# Side-chain changes in a minibinder for a Strongyloides glutaredoxin domain

A protein surface that mixes aromatic, aliphatic and charged side chains poses a chemical problem: a partner must displace water from the nonpolar groups without leaving buried charges unpaired. The target here, a glutaredoxin domain-containing protein from Strongyloides, offered such a surface to a 65-residue helical minibinder. All structures and binding changes came from a computational model, and none was measured.

Target sequence: MSFITSFIRFFYRNKPSQEKMAEVKKWIDEDIAGNKIFVISKSYCPYCVKAKKALESFSLKEGSMKWMDIENHPDMNAIQDYMGALTGSRSVPKVFIGGKYLGGGDDTVAAKSNGTLEKMLRDVEAI

Starting binder sequence: QRKQRIAELLKELFRNPFENDDPIYEELYELAATATEDEMIFMVRELRKYLSPDEVEAPIRAMLQ

Structure prediction before any mutation:
Amino acid sequence: MSFITSFIRFFYRNKPSQEKMAEVKKWIDEDIAGNKIFVISKSYCPYCVKAKKALESFSLKEGSMKWMDIENHPDMNAIQDYMGALTGSRSVPKVFIGGKYLGGGDDTVAAKSNGTLEKMLRDVEAI
Amino acid sequence: QRKQRIAELLKELFRNPFENDDPIYEELYELAATATEDEMIFMVRELRKYLSPDEVEAPIRAMLQ
Repeated sequence: MSFITSFIRFFYRNKPSQEKMAEVKKWIDEDIAGNKIFVISKSYCPYCVKAKKALESFSLKEGSMKWMDIENHPDMNAIQDYMGALTGSRSVPKVFIGGKYLGGGDDTVAAKSNGTLEKMLRDVEAI
Repeated sequence: QRKQRIAELLKELFRNPFENDDPIYEELYELAATATEDEMIFMVRELRKYLSPDEVEAPIRAMLQ
């Protein structure tokens, strides 16, 4: 059995049920809409560290950011499946500001560098 | 062609997790089980469009060597 067939079998064995996908979509959509800043992350990911550093370089108001590390979440695979459908990739971080997808770590750093991150944060009153 | 079919299947697999994708996995498995080296490299390149870096580390890196 080749590496690629083992890889395909792994994803098949770990695919979430339709009911689990609907559940995950619901609470993710609620968190995206309900938080000024919502981030899906894995604590060990260097791109997530970069995104957090960029966001926290601002004096964020208390309660303005919900940061979710998913590597130990029982629904991690379903969360990543929904992120793939919603954003085009399963990669982390996924940064949402004001209910809109900003991007990943590189996008967040670029937005800081060109001044648009500050504007987005002010528009949602996170700073 | 097989590469075009692989690309179509992977795109559908990752675009639509809310549908029953058992037939997609079955066809991908059959294509992978009979894949040439060139087709396996193509499959890895296509997978990297959708997967996070931590999902592609050891197994896919080993295949590319």

Each step mutated the reference, the best design up to that point, and was compared with it. Mutations always refer to the binder. The first reference was the starting design, which could not be placed reliably on the target.

## Step 1: Phe18Tyr

Phe18Tyr scored below the reference. The mutation added a hydroxyl to an aromatic ring in the loop after the binder's first helix. Neither design had a dependable binding mode, so no contact could explain the decline.

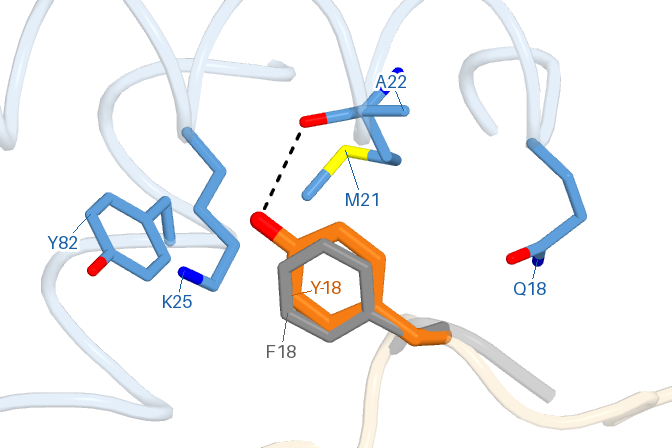
Phe18Tyr near target Gln18, Met21, Lys25 and Tyr82, with the old side chain gray, the new one orange and target residues blue. In every panel, a dashed line is a polar contact in that particular model; the description keeps to bonds found in a majority of the models.

## Step 2: Ala32Tyr/Met63Ile

Predicted binding was reduced by Ala32Tyr/Met63Ile. A large ring replaced a methyl group in helix 2, and a branched side chain replaced a flexible one in helix 4. The binder's placement remained uncertain, and the two effects could not be separated.

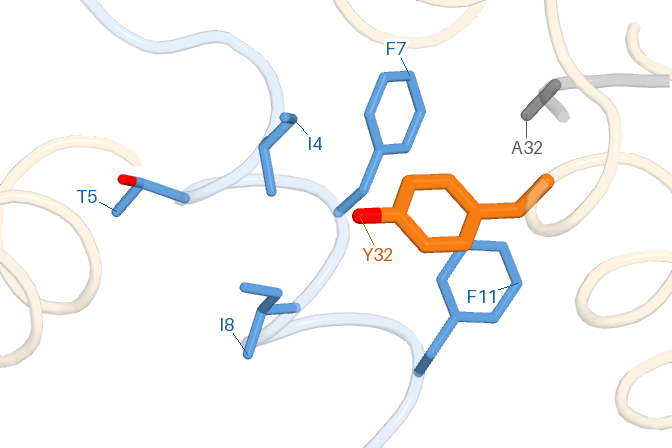
Ala32Tyr with target Ile4, Thr5, Phe7, Ile8 and Phe11.

## Step 3: Phe14His/Asp22Val

Phe14His/Asp22Val was expected to hurt binding. It made a ring in helix 1 more polar and removed a negative charge from helix 2. No trustworthy interface emerged to show which change mattered.

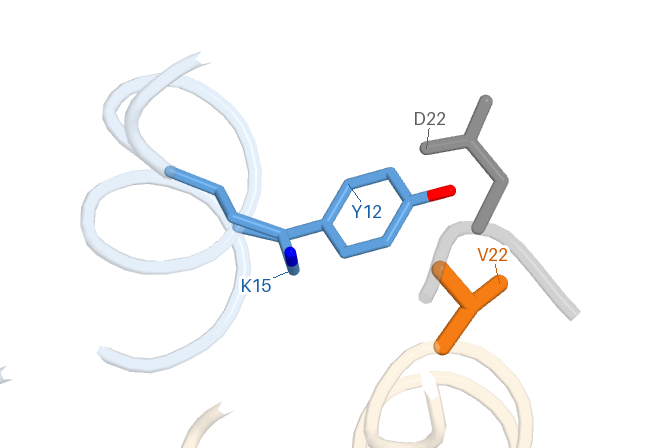
Asp22Val beside target Tyr12 and Lys15.

## Step 4: Pro17Tyr

With Pro17Tyr, predicted binding fell. Exchanging proline for tyrosine frees the loop backbone and adds aromatic surface, but the binder still found no definite position, leaving the cause unknown.

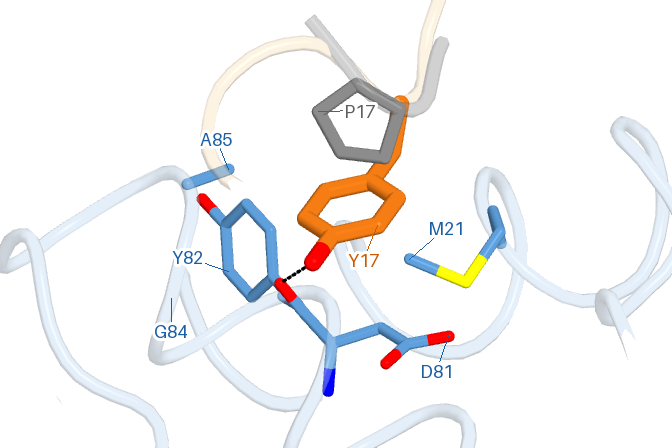
Pro17Tyr near target Met21, Asp81, Tyr82 and Ala85.

## Step 5: Asn20Phe

Asn20Phe scored below the reference. A hydrophobic ring in place of a small loop amide did not settle the binder on the target, and there were no reliable contacts to interpret. The starting design remained the reference.

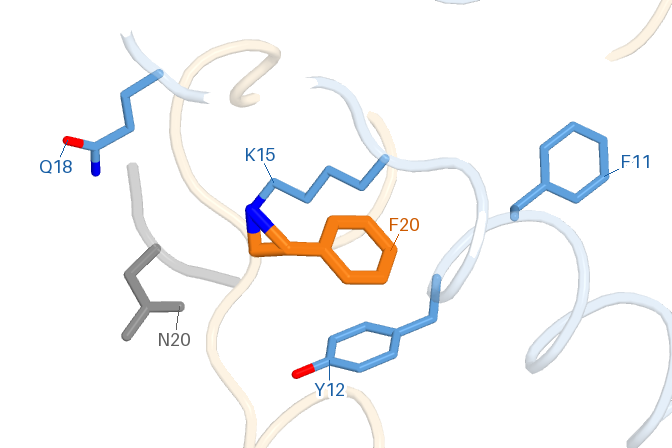
Asn20Phe with target Phe11, Tyr12, Lys15 and Gln18.

## Step 6: Tyr29Ile

Tyr29Ile greatly improved predicted binding. The binder now adopted a well-defined position, with Ile29 in helix 2 resting against Ile8, Arg9 and Tyr12 of the target's N-terminal helix. A compact nonpolar side chain probably fitted among these residues, including the hydrocarbon stem of the arginine, where the longer tyrosine could not. This variant became the reference.

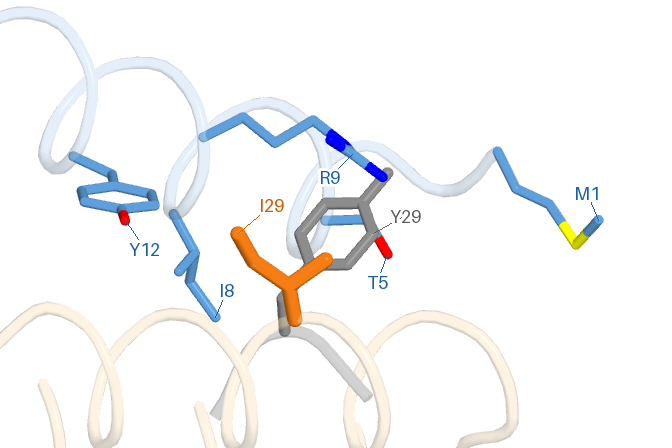
Tyr29Ile among target Thr5, Ile8, Arg9 and Tyr12.

## Step 7: Leu51Val

Leu51Val left predicted binding essentially unchanged. In the loop before helix 4, leucine had touched target Phe7 and Phe11, whereas the shorter valine reached only Phe11.

Elsewhere, hydrogen bonds formed from the binder's Pro17 backbone to target Gln18, from binder Glu26 to target Tyr12, and between the backbones of binder Tyr50 and target Arg90. The one from the binder's Ala32 backbone to target Thr5 disappeared. These shifts may have offset one another, and the mutation was not kept.

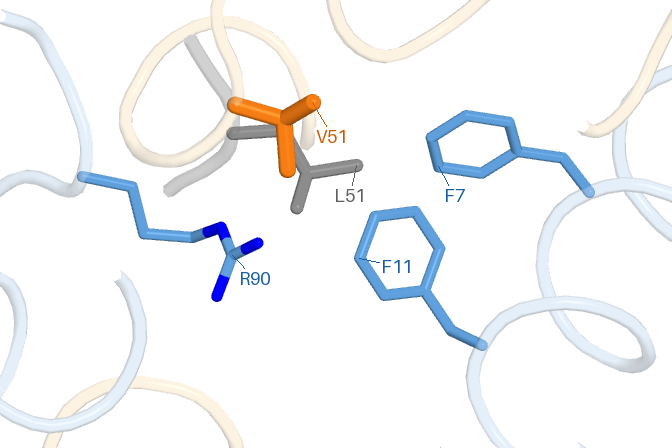
Leu51Val next to target Phe7, Phe11 and Arg90.

## Step 8: Asp22Leu/Leu28Phe

Asp22Leu/Leu28Phe scored far below the reference. Both positions lie in helix 2. Asp22 had leaned on target Tyr12, hydrogen-bonded to it and formed a salt bridge with target Lys15, while Leu28 had contacted target Ile8. The variant could no longer be placed reliably. Leucine cannot replace the carboxylate's polar bonds, and phenylalanine may have crowded Ile8, so either mutation could have been responsible.

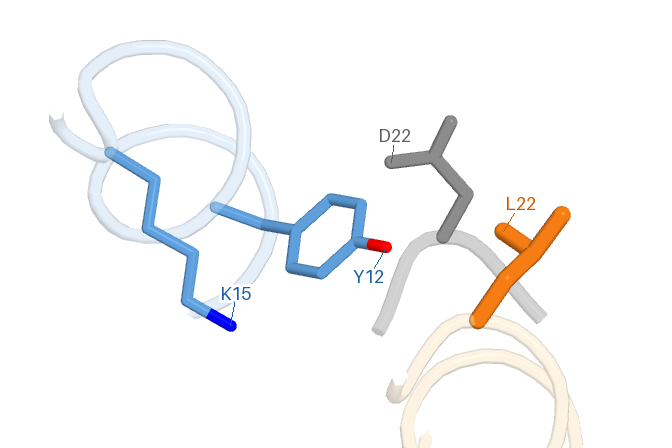
Asp22Leu facing target Tyr12 and Lys15.

## Step 9: Leu47Met/Asp54Tyr

Predicted binding dropped sharply with Leu47Met/Asp54Tyr. Leu47 in helix 3 had lain against target Phe7, and Asp54 in helix 4 had made a salt bridge with target Lys42 and a hydrogen bond to target Tyr44. The defined binding mode vanished. Losing that charge pair was a plausible cause, although the more flexible methionine may also have contributed.

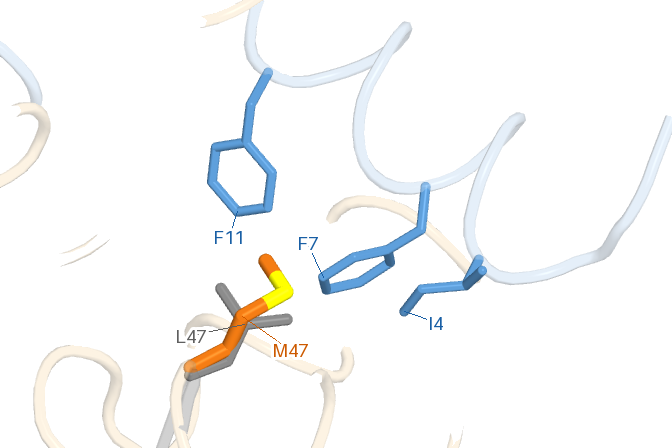
Leu47Met with target Ile4, Phe7 and Phe11.

## Step 10: Glu26Asp/Met40Leu

Glu26Asp/Met40Leu was expected to hurt binding. Locally, little changed: position 26 in helix 2 still only grazed target Tyr12, and position 40 in helix 3 still met target Ile4.

Binder Val44 and Asp54 gained packing with target Ile4 and Tyr44, respectively, and the backbone bond between binder Tyr50 and target Arg90 appeared. However, binder Tyr25, Ile29 and Ala32 lost their respective contacts with target Lys15, Tyr12 and Thr5. This loosening along helix 2 may have outweighed the gains, and the pair was discarded.

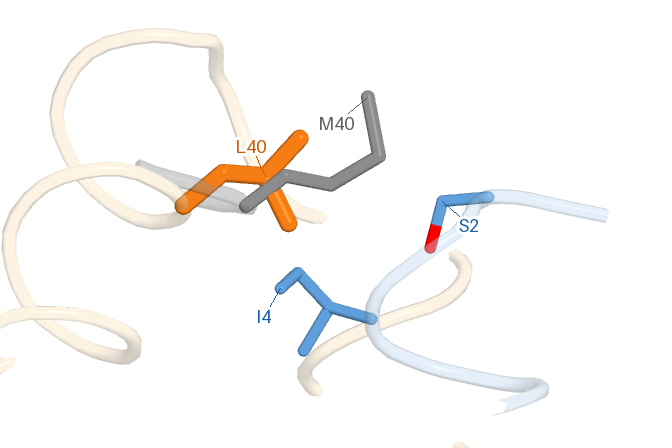
Met40Leu near target Ser2 and Ile4.

## Step 11: Phe18Leu/Leu51Ala

Phe18Leu/Leu51Ala scored well below the reference, by a large margin. Phe18 had nestled among target Met21, Lys25 and Tyr82, its backbone hydrogen-bonded to target Gln18, and Leu51 had covered target Phe7 and Phe11. With both loop side chains smaller, the binder's placement became uncertain. Lost hydrophobic burial was the likely reason, but it could not be assigned to either loop.

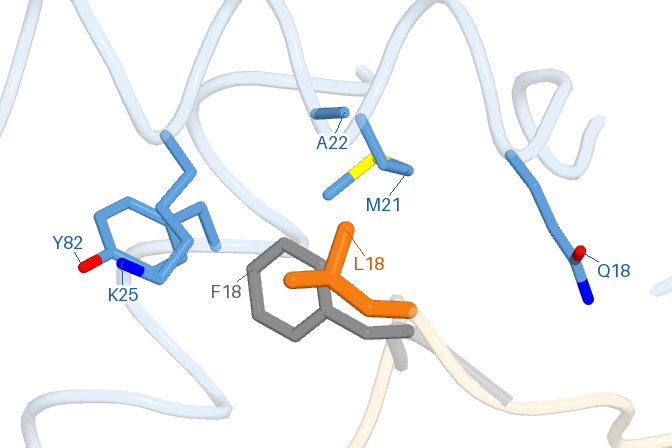
Phe18Leu among target Gln18, Met21, Lys25 and Tyr82.

## Step 12: Met40Ala/Met63Ala

Met40Ala/Met63Ala improved predicted binding. Ala40 in helix 3 only brushed target Ile4, which methionine had contacted more fully, while Ala63 in helix 4 preserved the contact with target Phe3. The backbones of binder Tyr50 and target Arg90 formed a hydrogen bond, although that had also happened in steps 7 and 10 without a net benefit.

Trimming two long, flexible side chains may have let the helices seat more comfortably, but neither mutation could be credited alone. Both passed into the new reference.

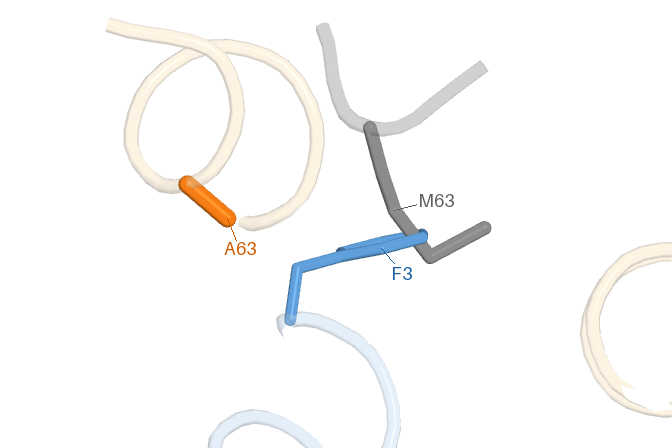
Met63Ala beside target Phe3, with the earlier binder superimposed on the variant's pose.

## Step 13: Phe18Ile/Glu26Pro

Phe18Ile/Glu26Pro was expected to hurt binding severely. It removed the loop ring that had rested on target Met21, Lys25 and Tyr82, and put proline into helix 2 where glutamate had scarcely reached target Tyr12. No dependable complex remained. Isoleucine offers no flat aromatic face, and proline lacks the amide hydrogen needed for helical bonding, so poorer packing and a distorted helix were both possible.

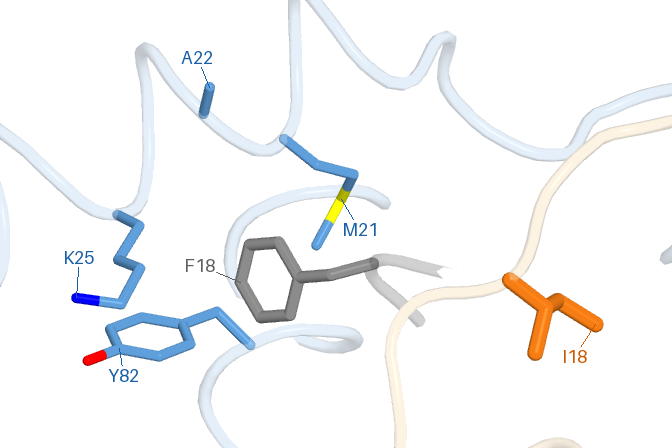
Phe18Ile with target Met21, Ala22, Lys25 and Tyr82, the variant overlaid on the reference's pose.

## Step 14: Glu55Ala

Glu55Ala caused a large reduction in predicted binding. Glu55 in helix 4 had lain along target Arg90 and formed a salt bridge with it. Alanine has neither the reach nor the charge to do so, and the binder lost its defined position. Because this mutation was made alone, it pointed to the glutamate–arginine pair as an important anchor.

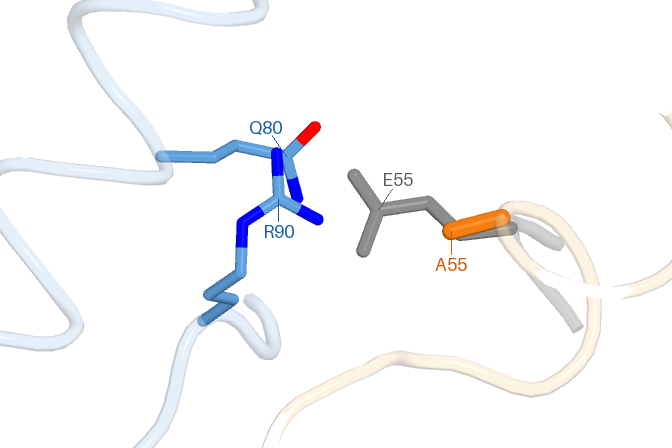
Glu55Ala near target Gln80 and Arg90.

## Step 15: Ile29Asn

Ile29Asn scored far below the reference. The contacts of Ile29 with target Ile8, Arg9 and Tyr12 gave way to an unresolved binding mode. Asparagine is similar in size to isoleucine, but its amide is costly to remove from water. Together with step 6, this suggested that the position needed a side chain that was both compact and nonpolar.

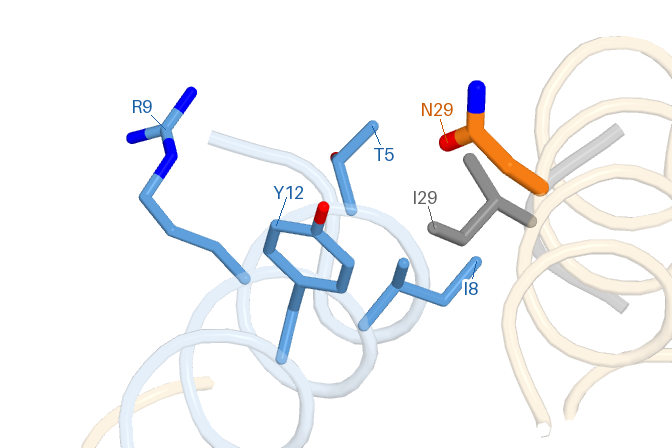
Ile29Asn with target Thr5, Ile8, Arg9 and Tyr12.

## Step 16: Ala40Arg

Predicted binding was about the same with Ala40Arg. Arginine restored fuller contact with target Ile4, presumably through its hydrocarbon stem while its charge stayed in water. Extra contact at this helix 3 position thus brought no evident advantage, and alanine was retained.

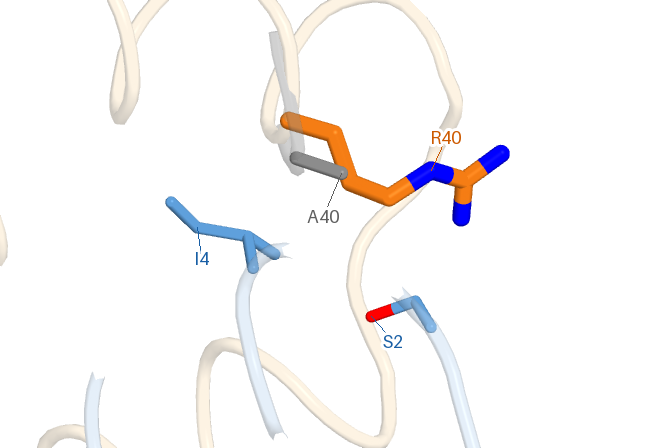
Ala40Arg beside target Ser2 and Ile4.

## Step 17: Pro17Lys/Pro53Glu

Pro17Lys/Pro53Glu scored level with the reference. Lys17 kept the loop's contacts with target Met21, Asp81 and Ala85 and added a salt bridge to Asp81. The backbones of binder Phe14 and target Ala85 also formed a hydrogen bond. In helix 4, Pro53 had skimmed target Ser91, whereas Glu53 made no lasting contact. The new bonds may have been offset by the rigidity lost with the prolines, and neither mutation was adopted.

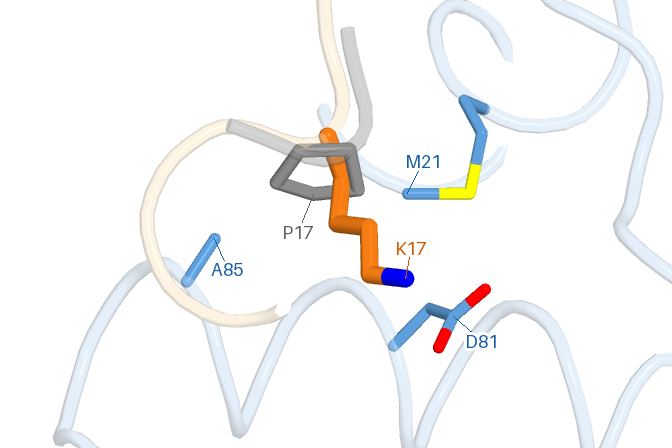
Pro17Lys with target Met21, Asp81 and Ala85.

## Step 18: Leu47Phe

With Leu47Phe, predicted binding improved greatly. Leucine in helix 3 had reached only target Phe7, but phenylalanine spanned Phe7, Ile8 and Phe11. Binder Ala40, Met43 and Val44 also gained packing against target Ile4, Ile8 and Phe7, respectively.

In exchange, binder Ile29 lost contact with target Ile8, and binder Ala32 lost its packing and backbone hydrogen bond with target Thr5. The broad ring probably filled a hydrophobic space that leucine had left partly empty, seating helix 3 more snugly. The variant became the reference.

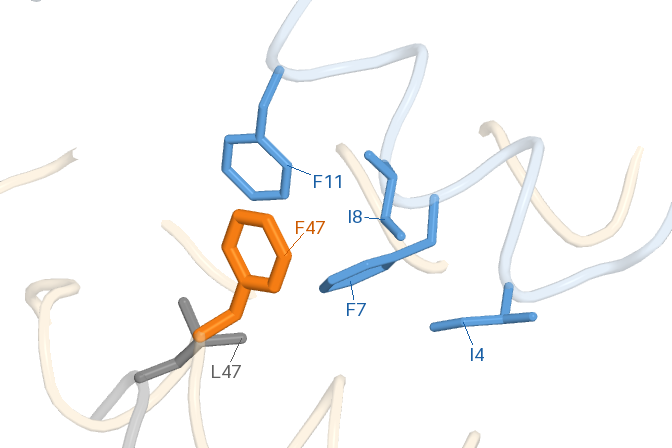
Leu47Phe among target Ile4, Phe7, Ile8 and Phe11.

## Step 19: Leu28Glu

Leu28Glu was expected to hurt binding greatly. Leu28 in helix 2 had rested on target Ile8, and with glutamate there the binder could not be positioned with confidence. A carboxylate against an aliphatic side chain would shed water without finding a partner, which likely explained the loss.

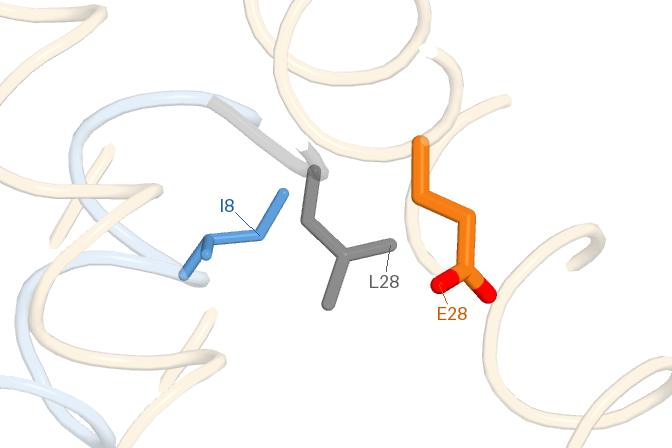
Leu28Glu beside target Ile8, with the variant overlaid on the reference's pose.

## The final design and the target's preferences

The best design came from step 18 and carried Tyr29Ile/Met40Ala/Leu47Phe/Met63Ala. It scored far above the starting design and had a confidently predicted interface.

Final binder sequence: QRKQRIAELLKELFRNPFENDDPIYEELIELAATATEDEAIFMVREFRKYLSPDEVEAPIRAALQ

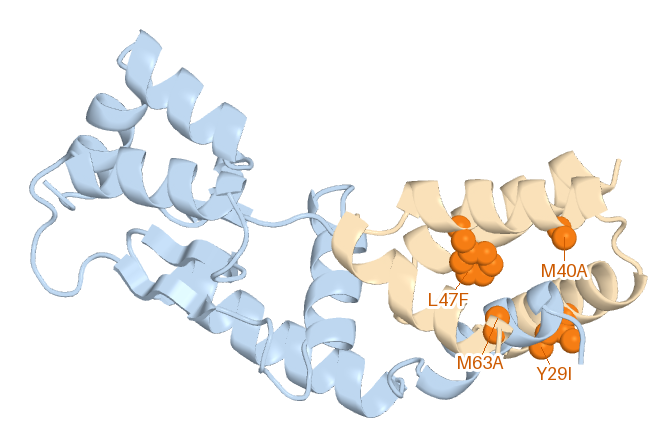
The final complex, with the target pale blue, the binder pale orange and side chains that differ from the start shown as orange spheres.

The predictions favored close nonpolar coverage of the target's N-terminal helix, especially Phe3, Ile4, Phe7, Ile8, Phe10, Phe11 and Tyr12. The clearest preferences in the binder were an aromatic ring at position 47, against target Phe7, Ile8 and Phe11, a compact aliphatic residue at 29, against target Arg9 and Tyr12, and leucine at 28, against target Ile8. Binder Tyr25, Met43, Val44, Leu51, Pro59 and Ile60 extended this surface. Alanines sufficed at 40 and 63, while valine at 51 and arginine at 40 were tolerated.

Around this core, the predictions favored acidic binder residues opposite the target's positive charges. Glu55 facing target Arg90 had the most direct support. Asp22 facing target Tyr12 and Lys15, Asp54 facing target Lys42 and Tyr44, and the Phe18 ring against target Met21, Lys25 and Tyr82 also appeared worth keeping, although in a defined interface they were changed only in double mutants.

The changes to avoid, according to the predictions, were a charge at binder position 28, an amide or a bulky phenol at 29, and removal of the carboxylate at 55. Less certainly, they also disfavored replacing Asp22, Asp54 or Phe18 and placing proline within helix 2.